Side-chain substitutions in an antibody Fv directed at a DUF11 domain-containing protein

The starting design is an antibody Fv modelled against the β-strands of a DUF11 domain-containing protein from Limimaricola cinnabarinus. Both the structures and the effects on binding described here come from computation, not experiment.

Target sequence: MGTSEGTANEGFPGDRLSYRIEVINAGTEPVTDIAIFDRTPPYTALDAAPANPVALATGVTCNVATPAPAGYSGPLNWTCTGALSPGDHGSVVFVVEIVP

Starting design: VH: QVQLQQSGPGLVKPSQTLSLTCGISGDSISNTGAVWNWLRQSPSRGLEWLGRTFFYIRWFNDYAVSMKSRITINPDTSRNQFSLQLNSVTPEDTAVYYCAREGGNDPNAQFWVIDVWGRGTLVTVSS VL: QSVLTQPPSASGTPGQRVTISCSGSSSNIGALGANWYQQVPGKPPKLLIYYRDYRPSGVSDRFSGSKSGTSASLAISGLQSEDEADYYCEALDFSINTFVFGGGTKLTVL

This is the structural model for those sequences.
Amino acid sequence: MGTSEGTANEGFPGDRLSYRIEVINAGTEPVTDIAIFDRTPPYTALDAAPANPVALATGVTCNVATPAPAGYSGPLNWTCTGALSPGDHGSVVFVVEIVP
Amino acid sequence: QVQLQQSGPGLVKPSQTLSLTCGISGDSISNTGAVWNWLRQSPSRGLEWLGRTFFYIRWFNDYAVSMKSRITINPDTSRNQFSLQLNSVTPEDTAVYYCAREGGNDPNAQFWVIDVWGRGTLVTVSS
Amino acid sequence: QSVLTQPPSASGTPGQRVTISCSGSSSNIGALGANWYQQVPGKPPKLLIYYRDYRPSGVSDRFSGSKSGTSASLAISGLQSEDEADYYCEALDFSINTFVFGGGTKLTVL
Repeated sequence: MGTSEGTANEGFPGDRLSYRIEVINAGTEPVTDIAIFDRTPPYTALDAAPANPVALATGVTCNVATPAPAGYSGPLNWTCTGALSPGDHGSVVFVVEIVP
Repeated sequence: QVQLQQSGPGLVKPSQTLSLTCGISGDSISNTGAVWNWLRQSPSRGLEWLGRTFFYIRWFNDYAVSMKSRITINPDTSRNQFSLQLNSVTPEDTAVYYCAREGGNDPNAQFWVIDVWGRGTLVTVSS
Repeated sequence: QSVLTQPPSASGTPGQRVTISCSGSSSNIGALGANWYQQVPGKPPKLLIYYRDYRPSGVSDRFSGSKSGTSASLAISGLQSEDEADYYCEALDFSINTFVFGGGTKLTVL
């Protein structure tokens, strides 16, 4: 059920990399209780707290479940409410900075 | 260099369908790093996002809530172009319509950044 | 009824530094900052600044962007007559999952 997409290439300290995690319901039934998990890549820290809340799709709202301020490195979690319709999609985004 | 070439009629009668086409040169409409948008601009409402089409695993279309009942955006992979159809137009739909690319291939590009715009097409809705 | 708020006009004389503000919310500018576009009359918008402070290749370093809280600012140093244009801010708004735009600022070079 969910997917992840990164735009990252190797870079220098201070460069910012954005990540989009695309969630797609490829099935024929609504999907509920969506949870999205990721983590900051090695040698990176969040440039900013991820947006919270996020309108993932019509009737689907996600909240950042783990506090993740600017400078944070580690696991990232979104907990979503509502039902993602068949064929529908949405994404959450986080941005990191490469650190020394 | 990526360029966007718009075509379509500049005058449409009320209640009819507005139809525009955007041709793409220098990029593929199936580029998974890009999102293909339609926007419009009028003096009274400024810039407005209308909708988008993009390919990621499959084709997706997203439309502005205010437009969703009247709008269709279609990709045409064989012609490397995408279209806008807006049904049941009124004089409030008079605007300059733009197609635009969001994203692209720059490794430092952020999602939701519009980096290429078409030249614009003035569409007047009048009887 | 633009979601982002810009002053409708700004002015300066050649050589001066001018700034154009853009006020938003935590769901838009507060999240990822703003993009900025220059629009010369009769032409489409052109990207000047993205992700609050990055400048595309080919854009003069006289243009700079910044973000403070839920507001963004575009600065133009060494003002020139060709800078006379409309300037728009734009951001992704995560509460509605779409772009939101400012109403534009008409910059006059005196």

Residues are numbered sequentially along each chain, and binder residues are marked VH or VL. CDR-H2 lies over target Glu22, Ile24, Gly87 and His89, while CDR-H3 reaches target Ser18 and Arg20. CDR-L2 gathers around target Arg16, Asp47 and Val95, and CDR-L1 and CDR-L3 together cover target Ala51, Val54, Ala55 and Val93. Each candidate is built on and compared with the template, the best design up to that point.

The first candidate, VH R58S, replaces a CDR-H2 arginine that rests on target Gly87 and hydrogen-bonds to its backbone. The modelled interaction is essentially unchanged, and the template stays. Serine makes no lasting contact, which suggests that the arginine's bond contributes little.

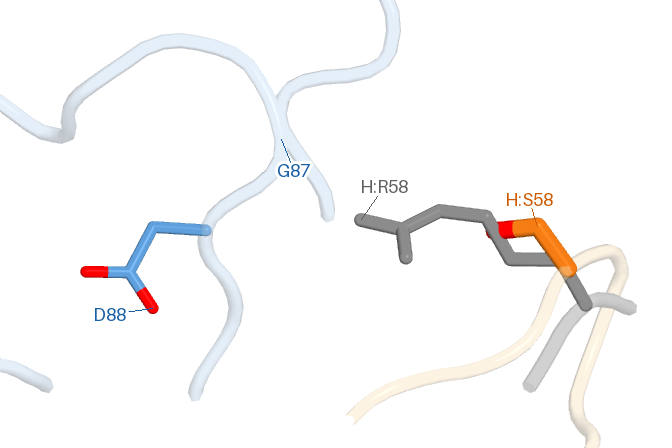
VH R58S near target Gly87 and Asp88, with the old side chain gray, the new one orange and the target blue, as in all close-ups. In every panel, a dashed line is a polar contact in that particular model; the text follows the consensus of the predictions, so the two can differ.

VH F60D alters a phenylalanine in the same loop that packs against target Ile24 and His89. By the model, this candidate is far less likely to bind, and it is dropped. No reliable pose emerges. A short, charged side chain is presumably a poor cover for the hydrocarbon of Ile24.

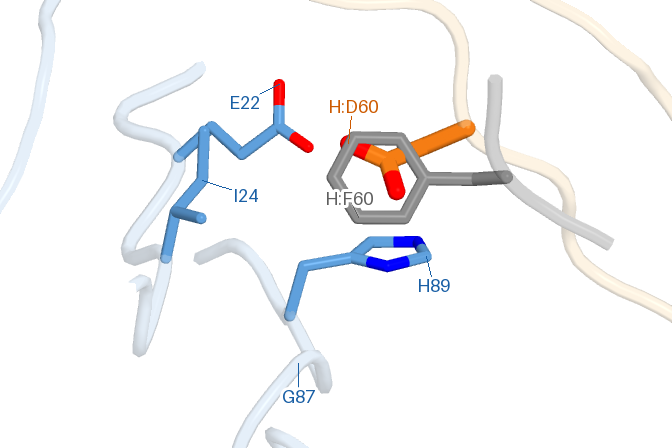
VH F60D with target Glu22, Ile24, Gly87 and His89.

VH F60Q exchanges that same ring, lying on target Ile24 and His89, for a neutral amide. The modelled interaction gets much weaker, so phenylalanine remains. Again the Fv cannot be placed with confidence. Since glutamine is uncharged, the likely difficulty is the loss of nonpolar packing and not charge alone.

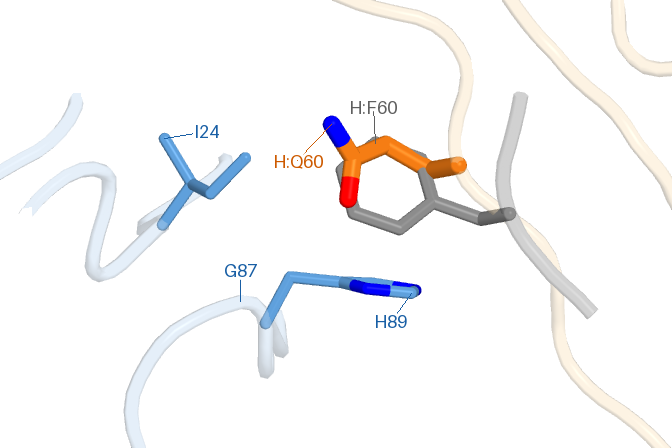
VH F60Q with target Ile24, Gly87 and His89.

In CDR-H3, VH N108K replaces an asparagine that only grazes target Arg16. The candidate is about as likely to bind as the template, by the model, and is not adopted. Lysine finds no steady partner, although VH Phe111 gains contact with target Val93. Position 108 appears peripheral.

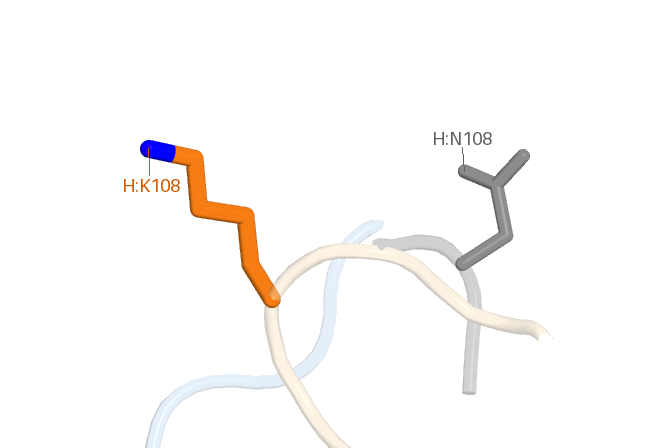
VH N108K, with the old binder laid onto the new pose and no target residue near enough to draw.

The next candidate combines VH F60L+N108K+A109K. The phenylalanine covers target Ile24 and His89, while the asparagine and alanine brush target Arg16 and Ser18, respectively. The modelled interaction gets stronger, and this becomes the template. Leucine keeps the packing on Ile24 and His89, whereas VH Lys108 only skims the target and VH Lys109 has no stable contact. The pose shifts, bringing VH Phe54 onto target Glu22, VH Ile57 onto Ile24, and VH Arg52 near the like charge of target Arg20. Leucine evidently fits, but the gain cannot be assigned to any one substitution.

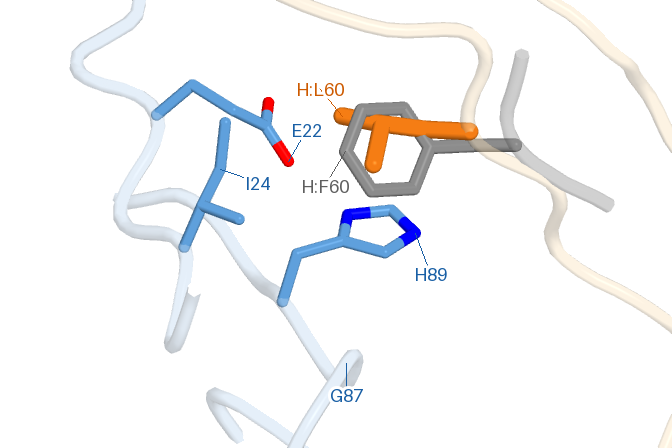
VH F60L with target Glu22, Ile24, Gly87 and His89.

VH L60I is then joined with VL D53N+Y54N. The leucine sits on target Ile24 and His89. In CDR-L2, the aspartate forms a salt bridge with target Arg16, and the tyrosine packs on that arginine and hydrogen-bonds to its backbone. Binding becomes far less likely, by the model, and all three are discarded. There is no trustworthy pose to inspect. Stripping both an acid and a ring from Arg16 is a plausible cause, though isoleucine's different branching may also matter.

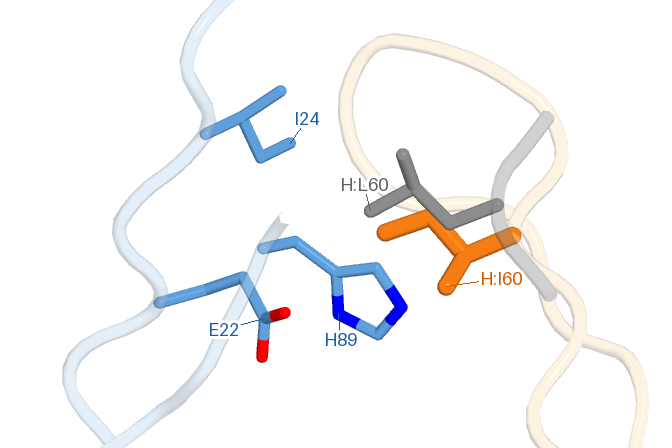
VH L60I with target Glu22, Ile24 and His89.

Another candidate pairs VH R52Y with VL F94L+S95A. The arginine lies near target Arg20, and the serine just reaches target Ala55. The phenylalanine packs on target Ala51, Val54 and Val93, with a backbone-to-backbone hydrogen bond to Ala55. The modelled interaction weakens sharply, leaving the template in place. Tyrosine rests on target His89, but VH Asp62 loses its hydrogen bond there and VH Ile57 leaves target Ile24. VL Leu94 keeps the backbone bond but misses Val54, and VL Ala95 makes only glancing contact. Either the disturbance around His89 or the thinner packing could be responsible.

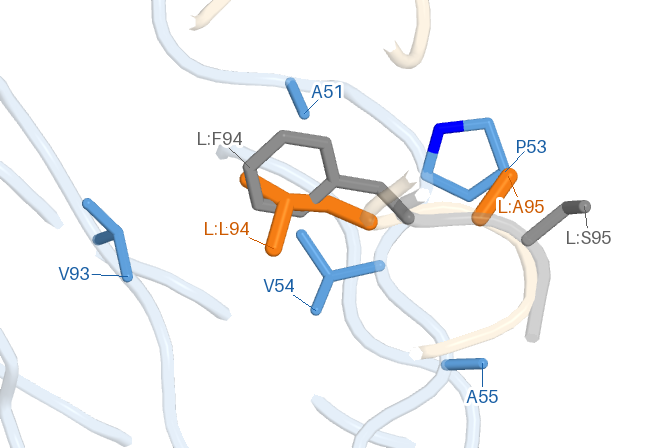
VL F94L+S95A with target Ala51, Pro53, Val54, Ala55 and Val93.

VH R58Y revisits an arginine that now rests against target Ala26. By the model, the likelihood of binding hardly moves, and the arginine is retained. Tyrosine covers target Ile24 as well as Ala26, and VH Trp112 gains target Val93 while VH Phe111 loses target Arg16. Together with the serine result, this suggests a tolerant position.

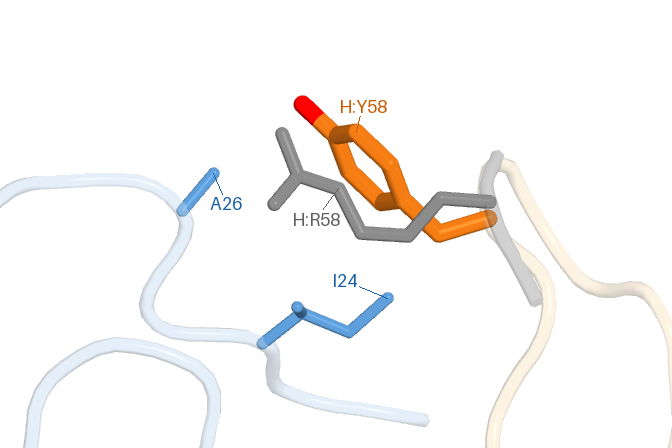
VH R58Y with target Ile24 and Ala26.

VH L60N puts an amide of similar size in place of the leucine on target Ile24 and His89. The modelled interaction gets far weaker, and leucine stays. Asparagine still touches His89 but not Ile24. VH Phe54 also leaves target Glu22, and the backbone of VH Asn61 loses a hydrogen bond to His89. As with aspartate and glutamine, a polar group seems unable to provide the packing that seats this loop.

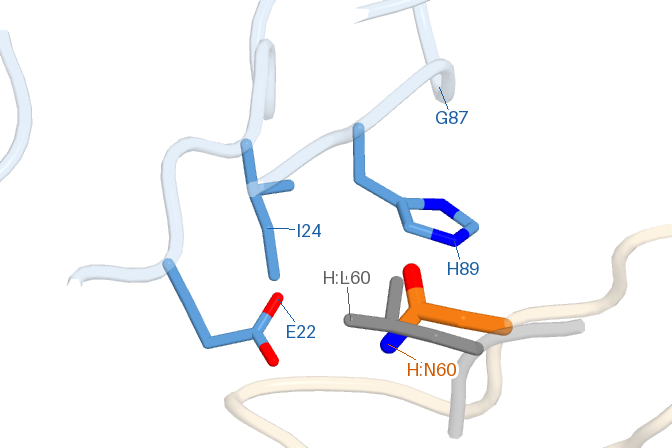
VH L60N with target Glu22, Ile24, Gly87 and His89.

In CDR-L3, VL L92E changes a leucine with no persistent target contact. The candidate is more likely to bind, by the model, and takes over as template. Glutamate forms a salt bridge with target Arg20, which is no longer close to VH Arg52. VH Lys109 gains a backbone-to-backbone hydrogen bond with target Ser18 and VL Leu32 packs on target Val93, although VH Phe54 loses target Glu22 and VH Trp112 loses Arg20. Giving Arg20 an opposite charge is the likeliest source of the gain.

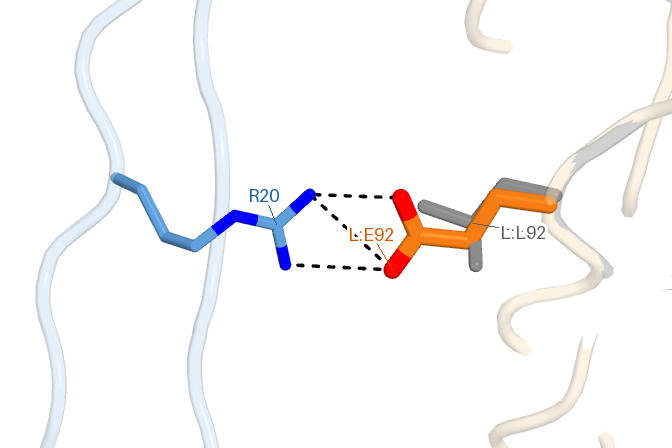
VL L92E with target Arg20.

VH N61D alters an asparagine whose backbone hydrogen-bonds to target His89. The modelled interaction holds about steady, and the substitution is not kept. Aspartate makes the same bond, as expected for a main-chain contact, while VH Arg58 slips off target Ala26 at no apparent cost.

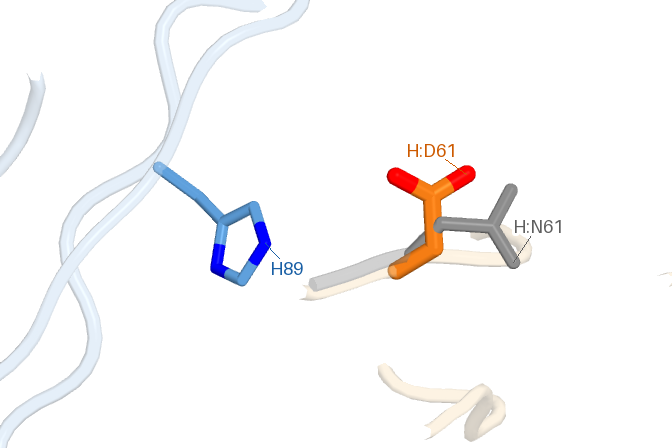
VH N61D with target His89.

VL F94I, on its own, replaces the phenylalanine that spans target Ala51, Val54 and Val93 and pairs its backbone with target Ala55. The model makes this candidate less likely to bind, so the ring stays. Isoleucine preserves the backbone bond but misses Val93, and VH Arg52 again approaches target Arg20. Leucine earlier missed Val54, so neither smaller side chain seems broad enough for the whole patch.

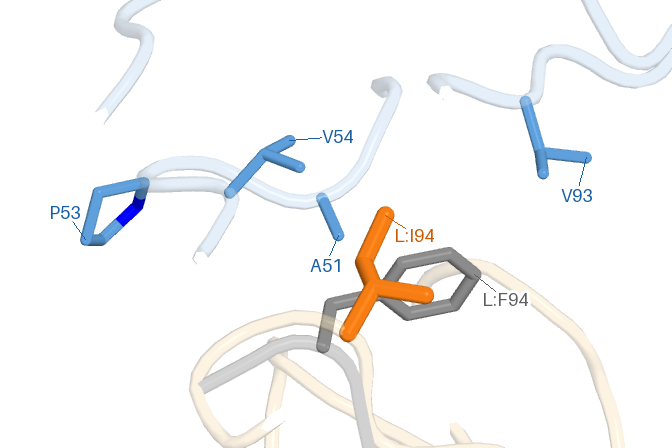
VL F94I with target Ala51, Pro53, Val54 and Val93.

VL Y54F+S95K+N97G changes the tyrosine that packs on target Arg16 and bonds to its backbone, a serine grazing target Ala55, and an asparagine grazing target Ala55 and Leu56. The modelled interaction gets weaker, and none is carried forward. Phenylalanine retains the packing but has no hydroxyl for the hydrogen bond. Lysine remains marginal, glycine makes no steady contact, and VH Lys109 loses its backbone bond to target Ser18. The missing hydroxyl may contribute, but its effect is not isolated.

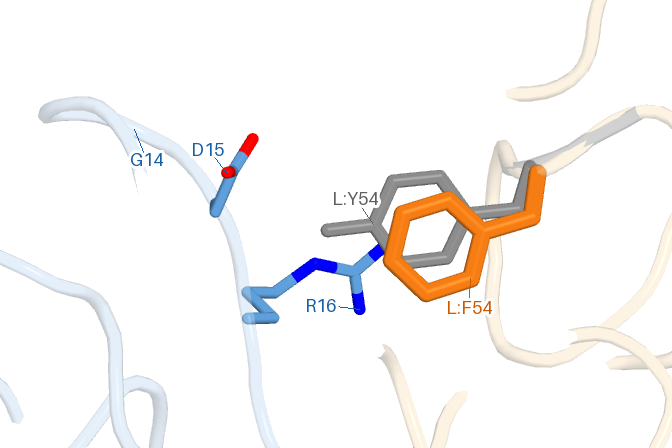
VL Y54F with target Gly14, Asp15 and Arg16.

VL N97K lengthens the side chain that only brushes target Ala55 and Leu56. By the model, binding becomes more likely, and the candidate is the new template. Lysine packs against Leu56 and hydrogen-bonds to the backbones of target Leu56 and His89. Its reach probably lets it tie these strands to CDR-L3, and the gain comes even though VH Arg52 is back near target Arg20.

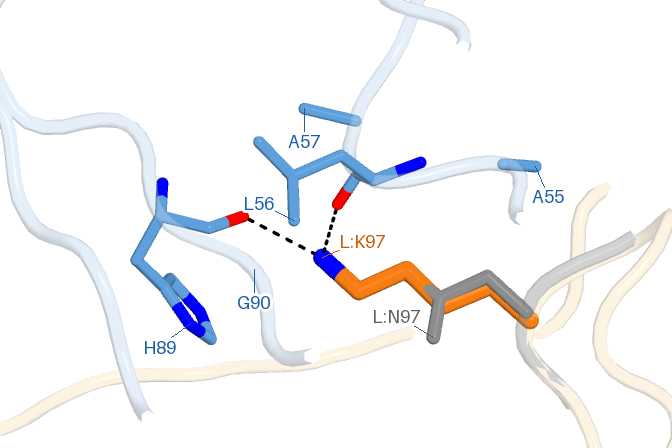
VL N97K with target Ala55, Leu56, Ala57, His89 and Gly90.

VH Q110G removes a CDR-H3 side chain that now only skims target Ser18. The modelled interaction is neither clearly stronger nor weaker, so glutamine remains. Glycine lies lightly against target Ser4 and Ser18. VH Lys109 gains a salt bridge with target Asp15 while VL Tyr54 loses a hydrogen bond to target Arg16, and these changes may cancel.

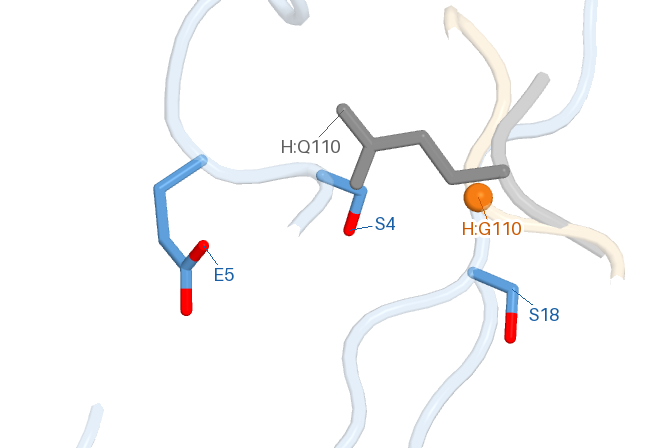
VH Q110G with target Ser4, Glu5 and Ser18.

VL R52N replaces a CDR-L2 arginine that forms a salt bridge with target Asp47 but also lies near target Arg16. The modelled interaction strengthens, and the substitution is kept. Asparagine has no steady target contact. Relieving the repulsion with Arg16 apparently outweighs the loss of the salt bridge.

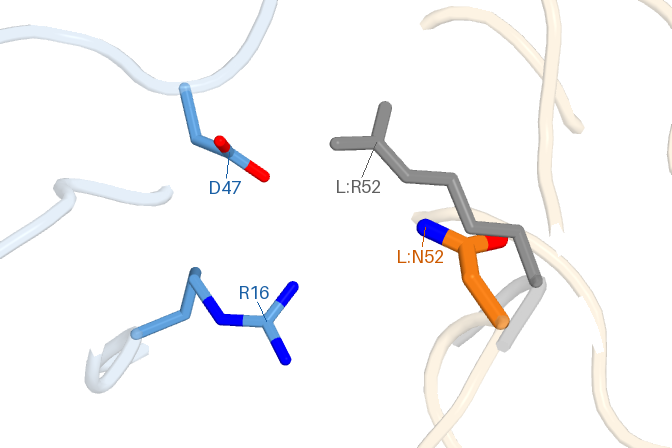
VL R52N with target Arg16 and Asp47.

This last template is the best design overall, carrying VH F60L+N108K+A109K and VL R52N+L92E+N97K. By the model, it is far more likely to bind than the starting design, and its interface is predicted with confidence.

Final design: VH: QVQLQQSGPGLVKPSQTLSLTCGISGDSISNTGAVWNWLRQSPSRGLEWLGRTFFYIRWLNDYAVSMKSRITINPDTSRNQFSLQLNSVTPEDTAVYYCAREGGNDPKKQFWVIDVWGRGTLVTVSS VL: QSVLTQPPSASGTPGQRVTISCSGSSSNIGALGANWYQQVPGKPPKLLIYYNDYRPSGVSDRFSGSKSGTSASLAISGLQSEDEADYYCEAEDFSIKTFVFGGGTKLTVL

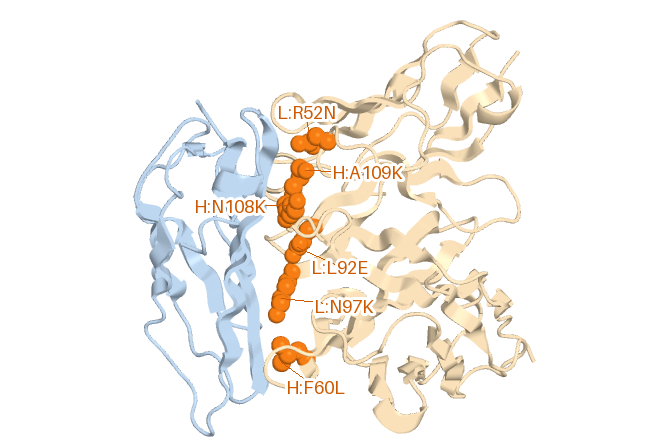
The final complex, with the target pale blue, the binder pale orange and side chains that differ from the start as orange spheres.

The predictions favor nonpolar cover at two places on this target. VH position 60 needs a side chain such as leucine or phenylalanine on target Ile24 and His89, and VL position 94 does best with phenylalanine across target Ala51, Val54 and Val93. They also favor acids facing the target's arginines: VL Glu92 at Arg20 and, on less direct evidence, VL Asp53 with the ring and hydroxyl of VL Tyr54 at Arg16. A long hydrogen-bond donor, lysine, suits VL position 97, where it reaches the backbones of target Leu56 and His89. VH positions 58, 61, 108 and 110 tolerate the substitutions tried. The predictions argue against polar residues at VH 60, smaller aliphatic ones at VL 94, and a positive charge at VL 52 beside target Arg16, even one that makes a salt bridge of its own.